# Fitting a nanobody to a carrier domain

How does a binder cover a greasy surface without stranding the polar groups scattered through it? That is the problem posed by this carrier domain-containing protein from Actinomycetes. Its largely helical site presents methionines, valines and leucines alongside serine hydroxyls and charged side chains, which need new partners if they lose contact with water.

The target sequence is: MTDTPSERPGADQIAAGVTAFLHERVKVTPDPEQDLFAAGLVSSMFAMELVVHLEREHDIVIAGPDLVLDNFRSVRRMTDLVLRLREEPVASGA

We start from this nanobody: AVQLQASGGGFVQPGGSLRLSCAASGFTFSNYEMGWFRQAPGKEREFVSYISVSGDSTYYEDSVKGRFTISRDNSKNTVYLQMNSLRAEDTATYYCAADAIVYYGGEEVLNAYWGQGTQVTVSS

This is the structural model for those sequences.
């Protein structure tokens, strides 16, 4: 049995996870580029639920400048956000 | 300063009830969607419920549907969570949250606030 630790998920895996979350929580299965807010599919408080989910799932911090609705507007946008934030070191104080 | 002060937690037997309150100050409460999240020891924070600005729309996590009821009183700047038929798995710290989309710097921004938690313990 190989004890190979699982590597960080790639873009396709992140996108699949976000899509699964949307399906479970609000019963939608959007195309990766579909605008979730323009279609009225999700509410603004659901965006906060998404923030909590993404921070937990990917061990990232989504704060201040990243709390922009466009970052959560589609599966693809959220995937790009996760990919970017997991490469950045978490800033300590100051 | 923005404050979200949650209260009403406590110890209760399985099958019992509690009513949580979250009093808000420092922002225009009636413009914000309000919600409850919870976190049990050793577990991830999870969504419980939210309520629209007008109070006309509510949403619940599946395991609490039919047992929990969210409500708001805009005249008192307070959101409530009535928890009935409590179970051991409902044991957690419960947090209230507020969110609105605001226009800032040419962009739509999530303007979210989190409150302090209140402990709910359900044990026989």
């Amino acid at each position: 049995m190989t004890d190979t630790p699982s590597e960080r998920p790639g873009a396709d895996q992140i996108a699949a996870g976000v899509t699964a979350f949307l399906h479970e929580r609000v019963k939608v299965t959007p195309d990766p580029e579909q605008d979730l807010f323009a279609a009225g599919l999700v509410s603004s408080m659901f965006a906060m639920e998404l923030v909590v989910h993404l921070e937990r799932e990917h061990d990232i911090v989504i704060a201040g400048p990243d709390l922009v609705l466009d970052n959560f507007r589609s599966v693809r946008r959220m995937t790009d956000l996760v990919l970017r934030l997991r490469e950045e070191p978490v800033a300590s104080g100051a | 300063a923005v404050q979200l002060q949650a209260s009403g937690g406590g110890f209760v037997q399985p099958g019992g009830s509690l009513r949580l309150s979250c009093a808000a100050s420092g922002f225009t409460f009636s413009n914000y969607e309000m919600g409850w999240f919870r976190q049990a020891p050793g577990k991830e924070r999870e969504f419980v419920s939210y309520i629209s600005v007008s109070g006309d729309s509510t949403y619940y996590e599946d395991s609490v549907k039919g047992r929990f009821t969210i409500s708001r009183d805009n005249s008192k700047n307070t959101v409530y969570l009535q928890m009935n038929s409590l179970r051991a798995e409902d044991t957690a710290t419960y947090y209230c949250a507020a969110d609105a989309i605001v226009y800032y710097g040419g962009e739509e921004v999530l303007n979210a606030y989190w409150g302090q938690g209140t402990q709910v313990t359900v044990s026989s």

Every structure here is modelled, and every outcome is predicted from those models, with nothing measured. Each variant is made from and compared with the reference, the best design so far. Numbering runs sequentially along each chain, without an antibody scheme.

## 1. Reversing charges in CDR3

Does the variant with p.Glu107Arg and p.Glu108Arg hold the target more tightly? Seemingly not; its predicted grip loosens.

In the reference, binder Glu107 rests on target Val68. Binder Glu108 lies against target Leu69, hydrogen-bonds to it backbone to backbone, and forms a salt bridge with target Arg73. The variant cannot be placed reliably, but an arginine at 108 plausibly turns that attraction into repulsion.

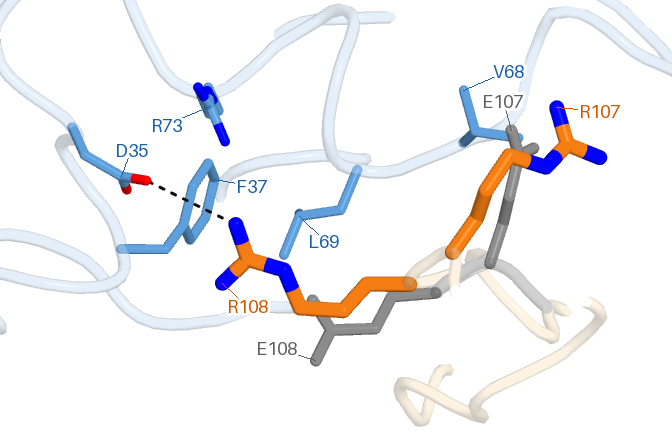
The p.Glu107Arg and p.Glu108Arg substitutions, with old side chains gray, new ones orange, and target residues including Val68, Leu69 and Arg73 blue. Each close-up shows one of several predicted models, with close polar atoms joined by dashes; the text follows the consensus of the predictions, so the two can differ.

## 2. Phenylalanines at 35 and 109

What's the verdict on p.Gly35Phe with p.Val109Phe? Unfavorable, with much weaker binding predicted.

Binder Gly35, in CDR1, only grazes target Met45, while binder Val109 brushes target Leu67, Val68 and Leu69. No dependable arrangement emerges with the two rings. Crowding is a reasonable guess, though either substitution could be responsible.

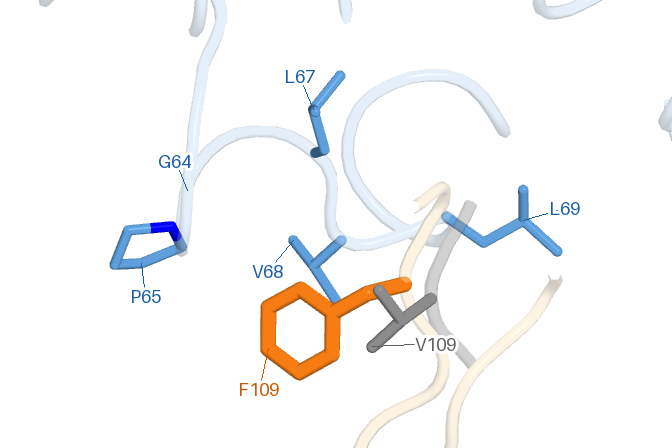
The p.Val109Phe substitution beside target Pro65, Leu67, Val68 and Leu69.

## 3. Branched side chains at 107 and 108

Give me a call on p.Glu107Val with p.Glu108Ile: keep, cut, or indifferent? Cut; computed binding worsens sharply.

Hydrocarbon might seem a natural match for target Val68 and Leu69, which the glutamates touch. Yet isoleucine cannot pair with target Arg73, and that may cost more than extra grease repays. With no trustworthy model of the complex, this remains an inference.

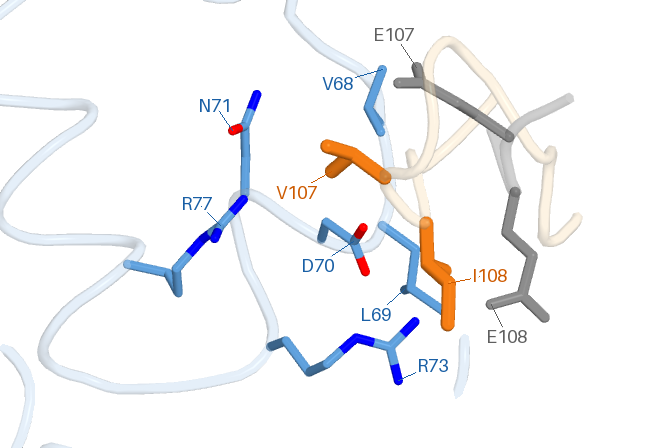
The p.Glu107Val and p.Glu108Ile substitutions, laid onto the reference pose near target Val68, Leu69 and Arg73.

## 4. An amide at 33, an indole at 107

Do p.Glu33Asn and p.Glu107Trp tighten the hold? Seemingly not; the modelled grip is far looser.

Binder Glu33 hydrogen-bonds to target Ser44 and the backbone of target Met45, and also leans on that methionine. Shorter, neutral asparagine may miss these partners. But tryptophan adds bulk near target Val68, and the variant's placement is uncertain, so we cannot divide the blame.

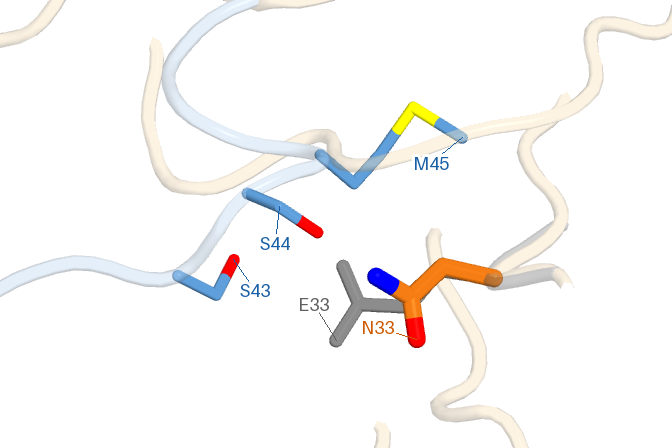
The p.Glu33Asn substitution, overlaid on the reference pose by target Ser43, Ser44 and Met45.

## 5. Isoleucine at 33

How should we judge p.Glu33Ile alone? Unfavorably; expected binding is much weaker.

Isoleucine could in principle nestle against target Met45, but its side chain accepts no hydrogen bonds. Although the model finds no convincing fit, this isolated change suggests that the glutamate's polar contacts matter greatly.

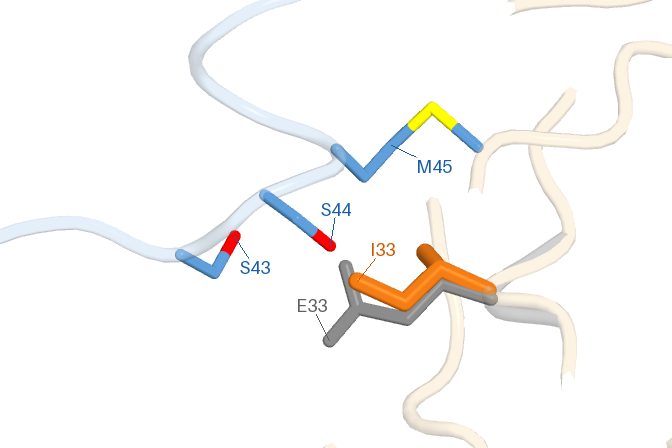
The p.Glu33Ile substitution, superimposed on the reference pose with target Ser43, Ser44 and Met45.

## 6. Threonine at 52, aspartate at 111

Would you keep or cut p.Ser52Thr with p.Asn111Asp? Keep; predicted binding improves.

Neither binder position, in CDR2 and CDR3 respectively, touches the target consistently before or after, so the contacts do not explain the gain. Both substitutions enter the reference.

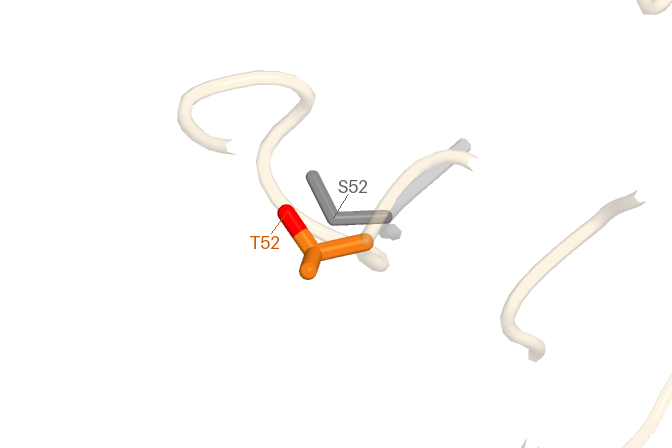
The p.Ser52Thr substitution, with no target residue near enough to draw.

## 7. Valine at 35, isoleucine at 109

Does the variant with p.Gly35Val and p.Val109Ile cling more firmly? Seemingly not; its computed hold weakens greatly.

In the reference, Gly35 skims target Met45 and Val109 skims target Leu67 and Val68. The variant has no reliable bound arrangement. Adding a branched side chain where glycine has none is chemically the bigger step, but the pair does not isolate it.

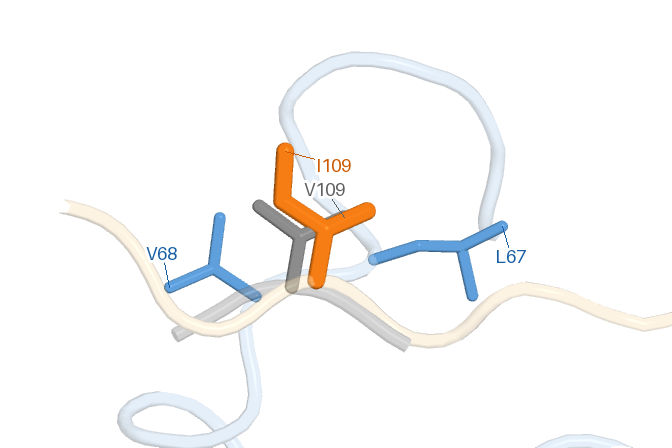
The p.Val109Ile substitution next to target Leu67 and Val68.

## 8. Leucine at 108, tyrosine at 112

What's the binding verdict on p.Glu108Leu with p.Ala112Tyr? Unfavorable, with a large predicted loss.

Binder Leu108 preserves the packing and backbone hydrogen bond with target Leu69 but loses the salt bridge to Arg73. Binder Tyr112 keeps alanine's contact with target Met48 and adds Leu67. Elsewhere, binder Asp99 gains a hydrogen bond to the target Met45 backbone, while binder Glu33 loses one to target Ser43. The missing salt bridge is a plausible cause, though this pair cannot establish it.

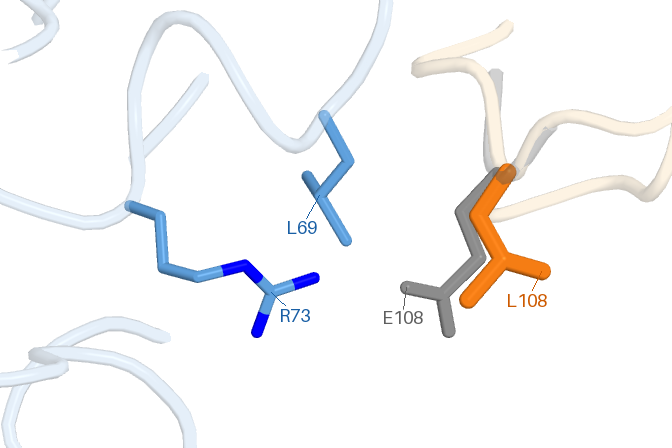
The p.Glu108Leu substitution with target Leu69 and Arg73.

## 9. Asparagine at 99, arginine at 108

Your call on p.Asp99Asn with p.Glu108Arg? Cut; modelled binding falls steeply.

Binder Asp99 sits against target Ser44, Met45 and Met48, and asparagine is nearly the same shape. Arginine at 108 again puts a positive charge where target Arg73 had an acidic partner. That makes it the likelier culprit, but the complex is too uncertain to inspect.

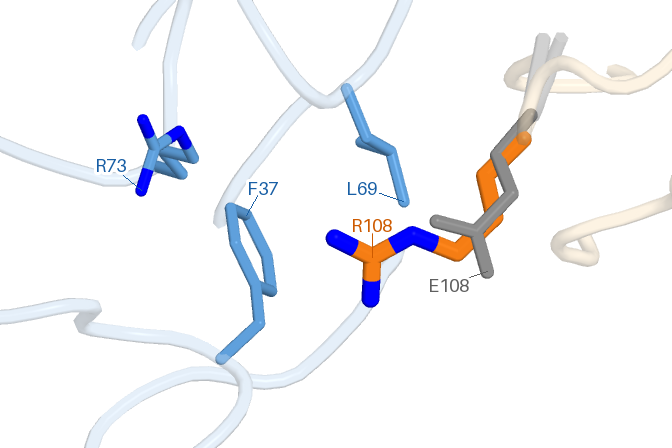
The p.Glu108Arg substitution near target Phe37, Leu69 and Arg73.

## 10. Tryptophan at 98, valine at 108

Is the hold tighter with p.Ala98Trp and p.Glu108Val? Apparently not; it is predicted to be far looser.

Binder Ala98 makes only glancing contact with target Met45 and Met48, which need not mean there is room for tryptophan. Valine also removes the charge that pairs with target Arg73. Either could hurt, and no credible pose is available to decide.

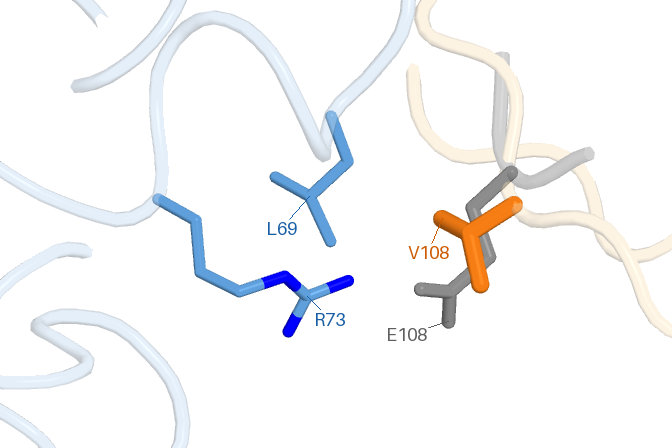
The p.Glu108Val substitution alongside target Leu69 and Arg73.

## 11. Leucine at 113

And the verdict on p.Tyr113Leu? Indifferent, with no real change in computed binding.

Binder Tyr113 scarcely reaches target Met48, and leucine makes no lasting contact, so there seems little to lose. The reference keeps its tyrosine.

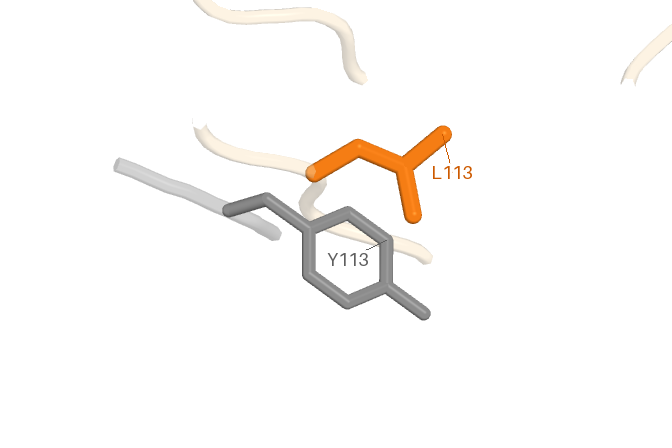
The p.Tyr113Leu substitution, with no target residue within drawing range.

## 12. Alanine at 99

Keep, cut, or indifferent for p.Asp99Ala? Keep; expected binding strengthens.

Alanine still touches target Ser44, Met45 and Met48, and its backbone now hydrogen-bonds to Ser44. Binder Leu110 also trades contact with target Phe72 for Ser44. Burying a carboxylate beside methionines costs hydration without supplying a countercharge, so a small neutral residue probably suits this spot better. Ala99 joins the reference.

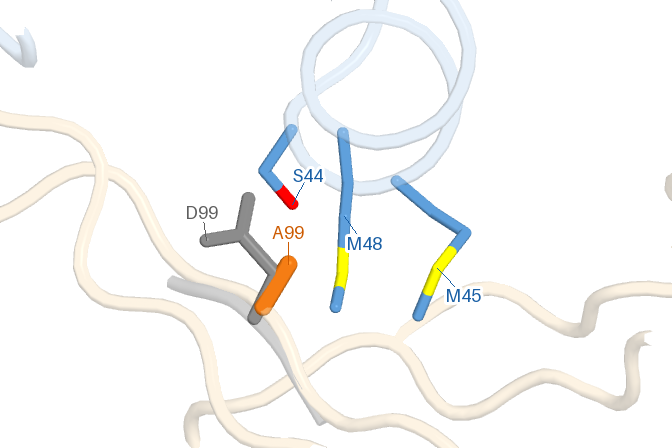
The p.Asp99Ala substitution among target Ser44, Met45 and Met48.

## 13. Arginine at 104, tyrosine at 112

Does the variant with p.Tyr104Arg and p.Ala112Tyr hold on more tightly? Seemingly yes, by the prediction, and both substitutions carry forward.

Binder position 104 has no persistent target contact either way. At 112, alanine touches only target Met48, whereas tyrosine spans Met48, Val51 and Leu67, although binder Leu110 gives up its packing against Leu67. Covering that nonpolar patch may explain the gain, but Arg104 could contribute. Since Tyr112 also appears in variant 8, suspicion there now falls more heavily on p.Glu108Leu.

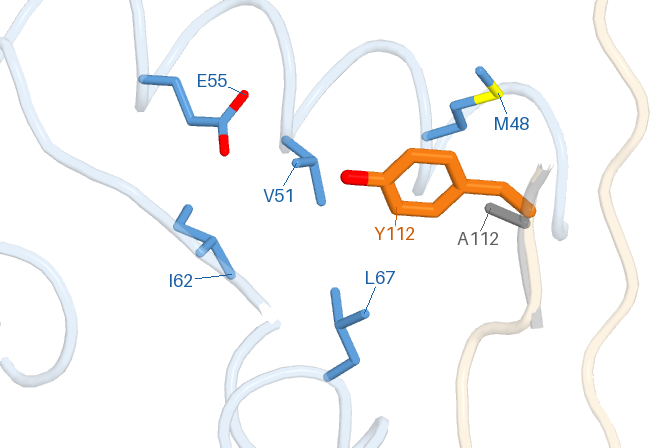
The p.Ala112Tyr substitution with target residues including Met48, Val51 and Leu67.

## 14. Alanine at 107

How does p.Glu107Ala fare? Indifferently; predicted binding is about the same.

Alanine loses the glutamate's contact with target Val68, suggesting that this contact contributes little. The reference stays as it is.

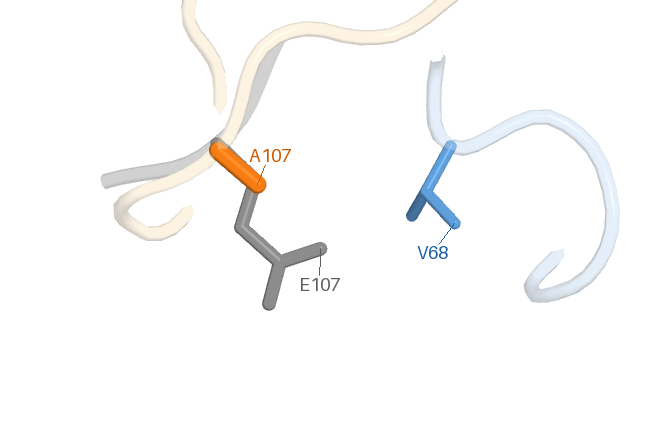
The p.Glu107Ala substitution beside target Val68.

## 15. Alanine at 35, tyrosine at 109

What's your call on p.Gly35Ala with p.Val109Tyr? Cut; computed binding is far worse.

Binder Ala35 now presses on target Met45, Tyr109 extends from target Leu67 to Pro65 and Val68, and binder Leu110 picks up target Met48. These added contacts do not explain the loss. Every variant enlarging 35 and 109 fares badly, perhaps through strain, but the two always change together.

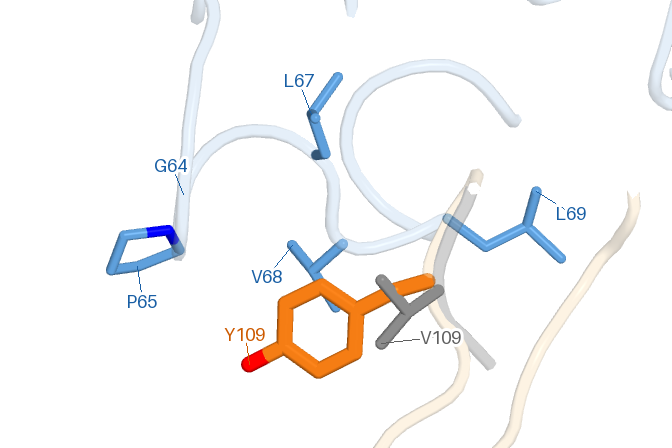
The p.Val109Tyr substitution near target Pro65, Leu67, Val68 and Leu69.

## 16. Leucine at 50

Does p.Tyr50Leu strengthen the grip? Seemingly not; the modelled hold loosens.

This CDR2 tyrosine lies against target Met45 and hydrogen-bonds to target Ser43. Leucine retains the methionine contact but lacks a hydroxyl, so the lost bond is the likely cost.

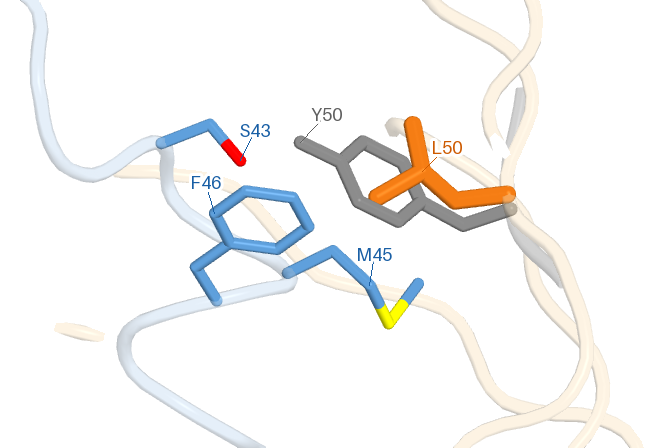
The p.Tyr50Leu substitution with target Ser43, Met45 and Phe46.

## 17. Arginine at 107

What's the verdict on p.Glu107Arg by itself? Indifferent; expected binding hardly moves, and Glu107 stays.

Arginine rests on target Val68 just as glutamate does. Recall variant 1, which reverses this charge and its neighbor's. The reference has since changed, but this result points to p.Glu108Arg as the source of that loss.

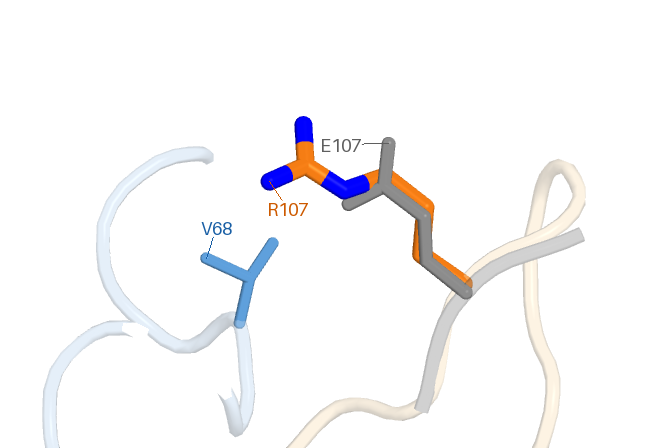
The p.Glu107Arg substitution next to target Val68.

## 18. Valine at 99, leucine at 101

Should we keep or cut p.Ala99Val with p.Ile101Leu? Cut; predicted binding drops sharply.

Binder Val99 still meets target Ser44, Met45 and Met48 but loses its backbone hydrogen bond to Ser44. Binder Leu101 retains target Ser44 and Leu69 while losing target Phe37. Binder Glu33 also loses its bonds to target Ser43 and the Ser44 backbone. The altered shapes may disturb this polar network, though neither substitution is tested alone.

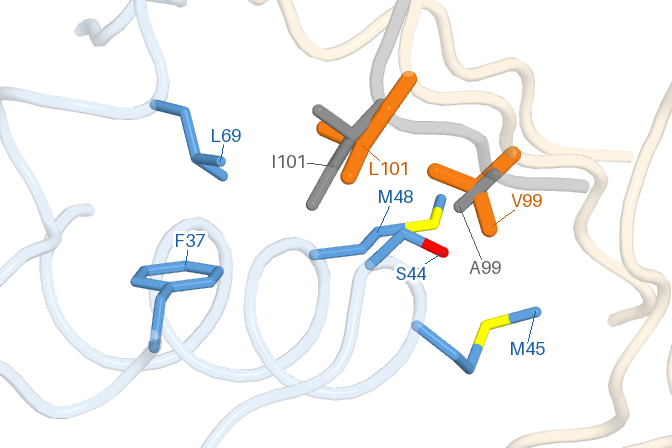
The p.Ala99Val and p.Ile101Leu substitutions amid target Phe37, Ser44, Met45, Met48 and Leu69.

## 19. Isoleucine at 112

Does the p.Tyr112Ile variant hold on more tightly? Seemingly not; its computed grip weakens.

Isoleucine keeps target Met48 and Leu67 but no longer reaches Val51. Nearby packing shifts too, with binder Leu110 replacing Val109 against target Leu67. This single change suggests that the ring's reach matters beyond simple greasiness.

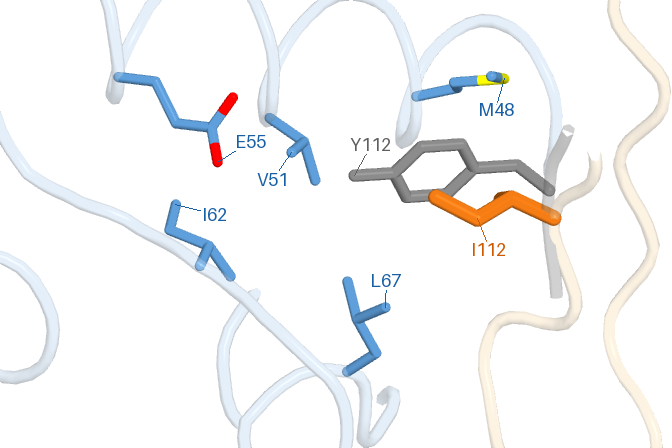
The p.Tyr112Ile substitution with target residues including Met48, Val51 and Leu67.

## What this target wants

The best design is variant 13, carrying p.Ser52Thr, p.Asp99Ala, p.Tyr104Arg, p.Asn111Asp and p.Ala112Tyr. It is predicted to bind far better than the start, with a confidently modelled interface.

Its sequence is: AVQLQASGGGFVQPGGSLRLSCAASGFTFSNYEMGWFRQAPGKEREFVSYITVSGDSTYYEDSVKGRFTISRDNSKNTVYLQMNSLRAEDTATYYCAAAAIVYRGGEEVLDYYWGQGTQVTVSS

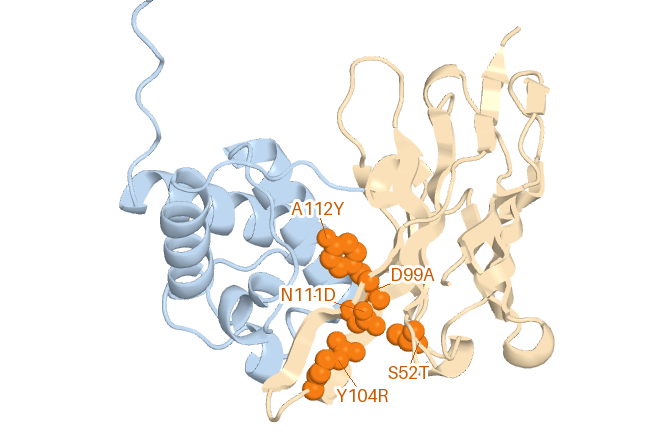
The whole final complex, with the target pale blue, the binder pale orange, and side chains that differ from the start as orange spheres.

The predictions favor nonpolar cover over the target's methionines and valines. On the binder, that means a small, neutral Ala99 against target Met45 and Met48, and an aromatic Tyr112 reaching target Val51. Binder Ile101 and Leu110 and framework Phe37, Phe47 and Trp114 add packing, although their individual contributions are untested.

They also favor specific polar partners: binder Glu33 for target Ser43, Ser44 and the nearby backbone, binder Tyr50 for target Ser43, and binder Glu108 for target Arg73. The case for Glu108 is consistent, though it rests on paired substitutions. The backbones of binder 108 and 110 bond to those of target Leu69 and Leu67, while binder 107 and 113 tolerate the replacements tried.

What do the predictions advise against? On the binder, avoid trading those polar partners for hydrocarbon, placing a positive charge at 108, enlarging 35 and 109 together, or reshaping 99 and 101 with valine and leucine. Extra contacts alone are a poor guide to predicted binding at this site.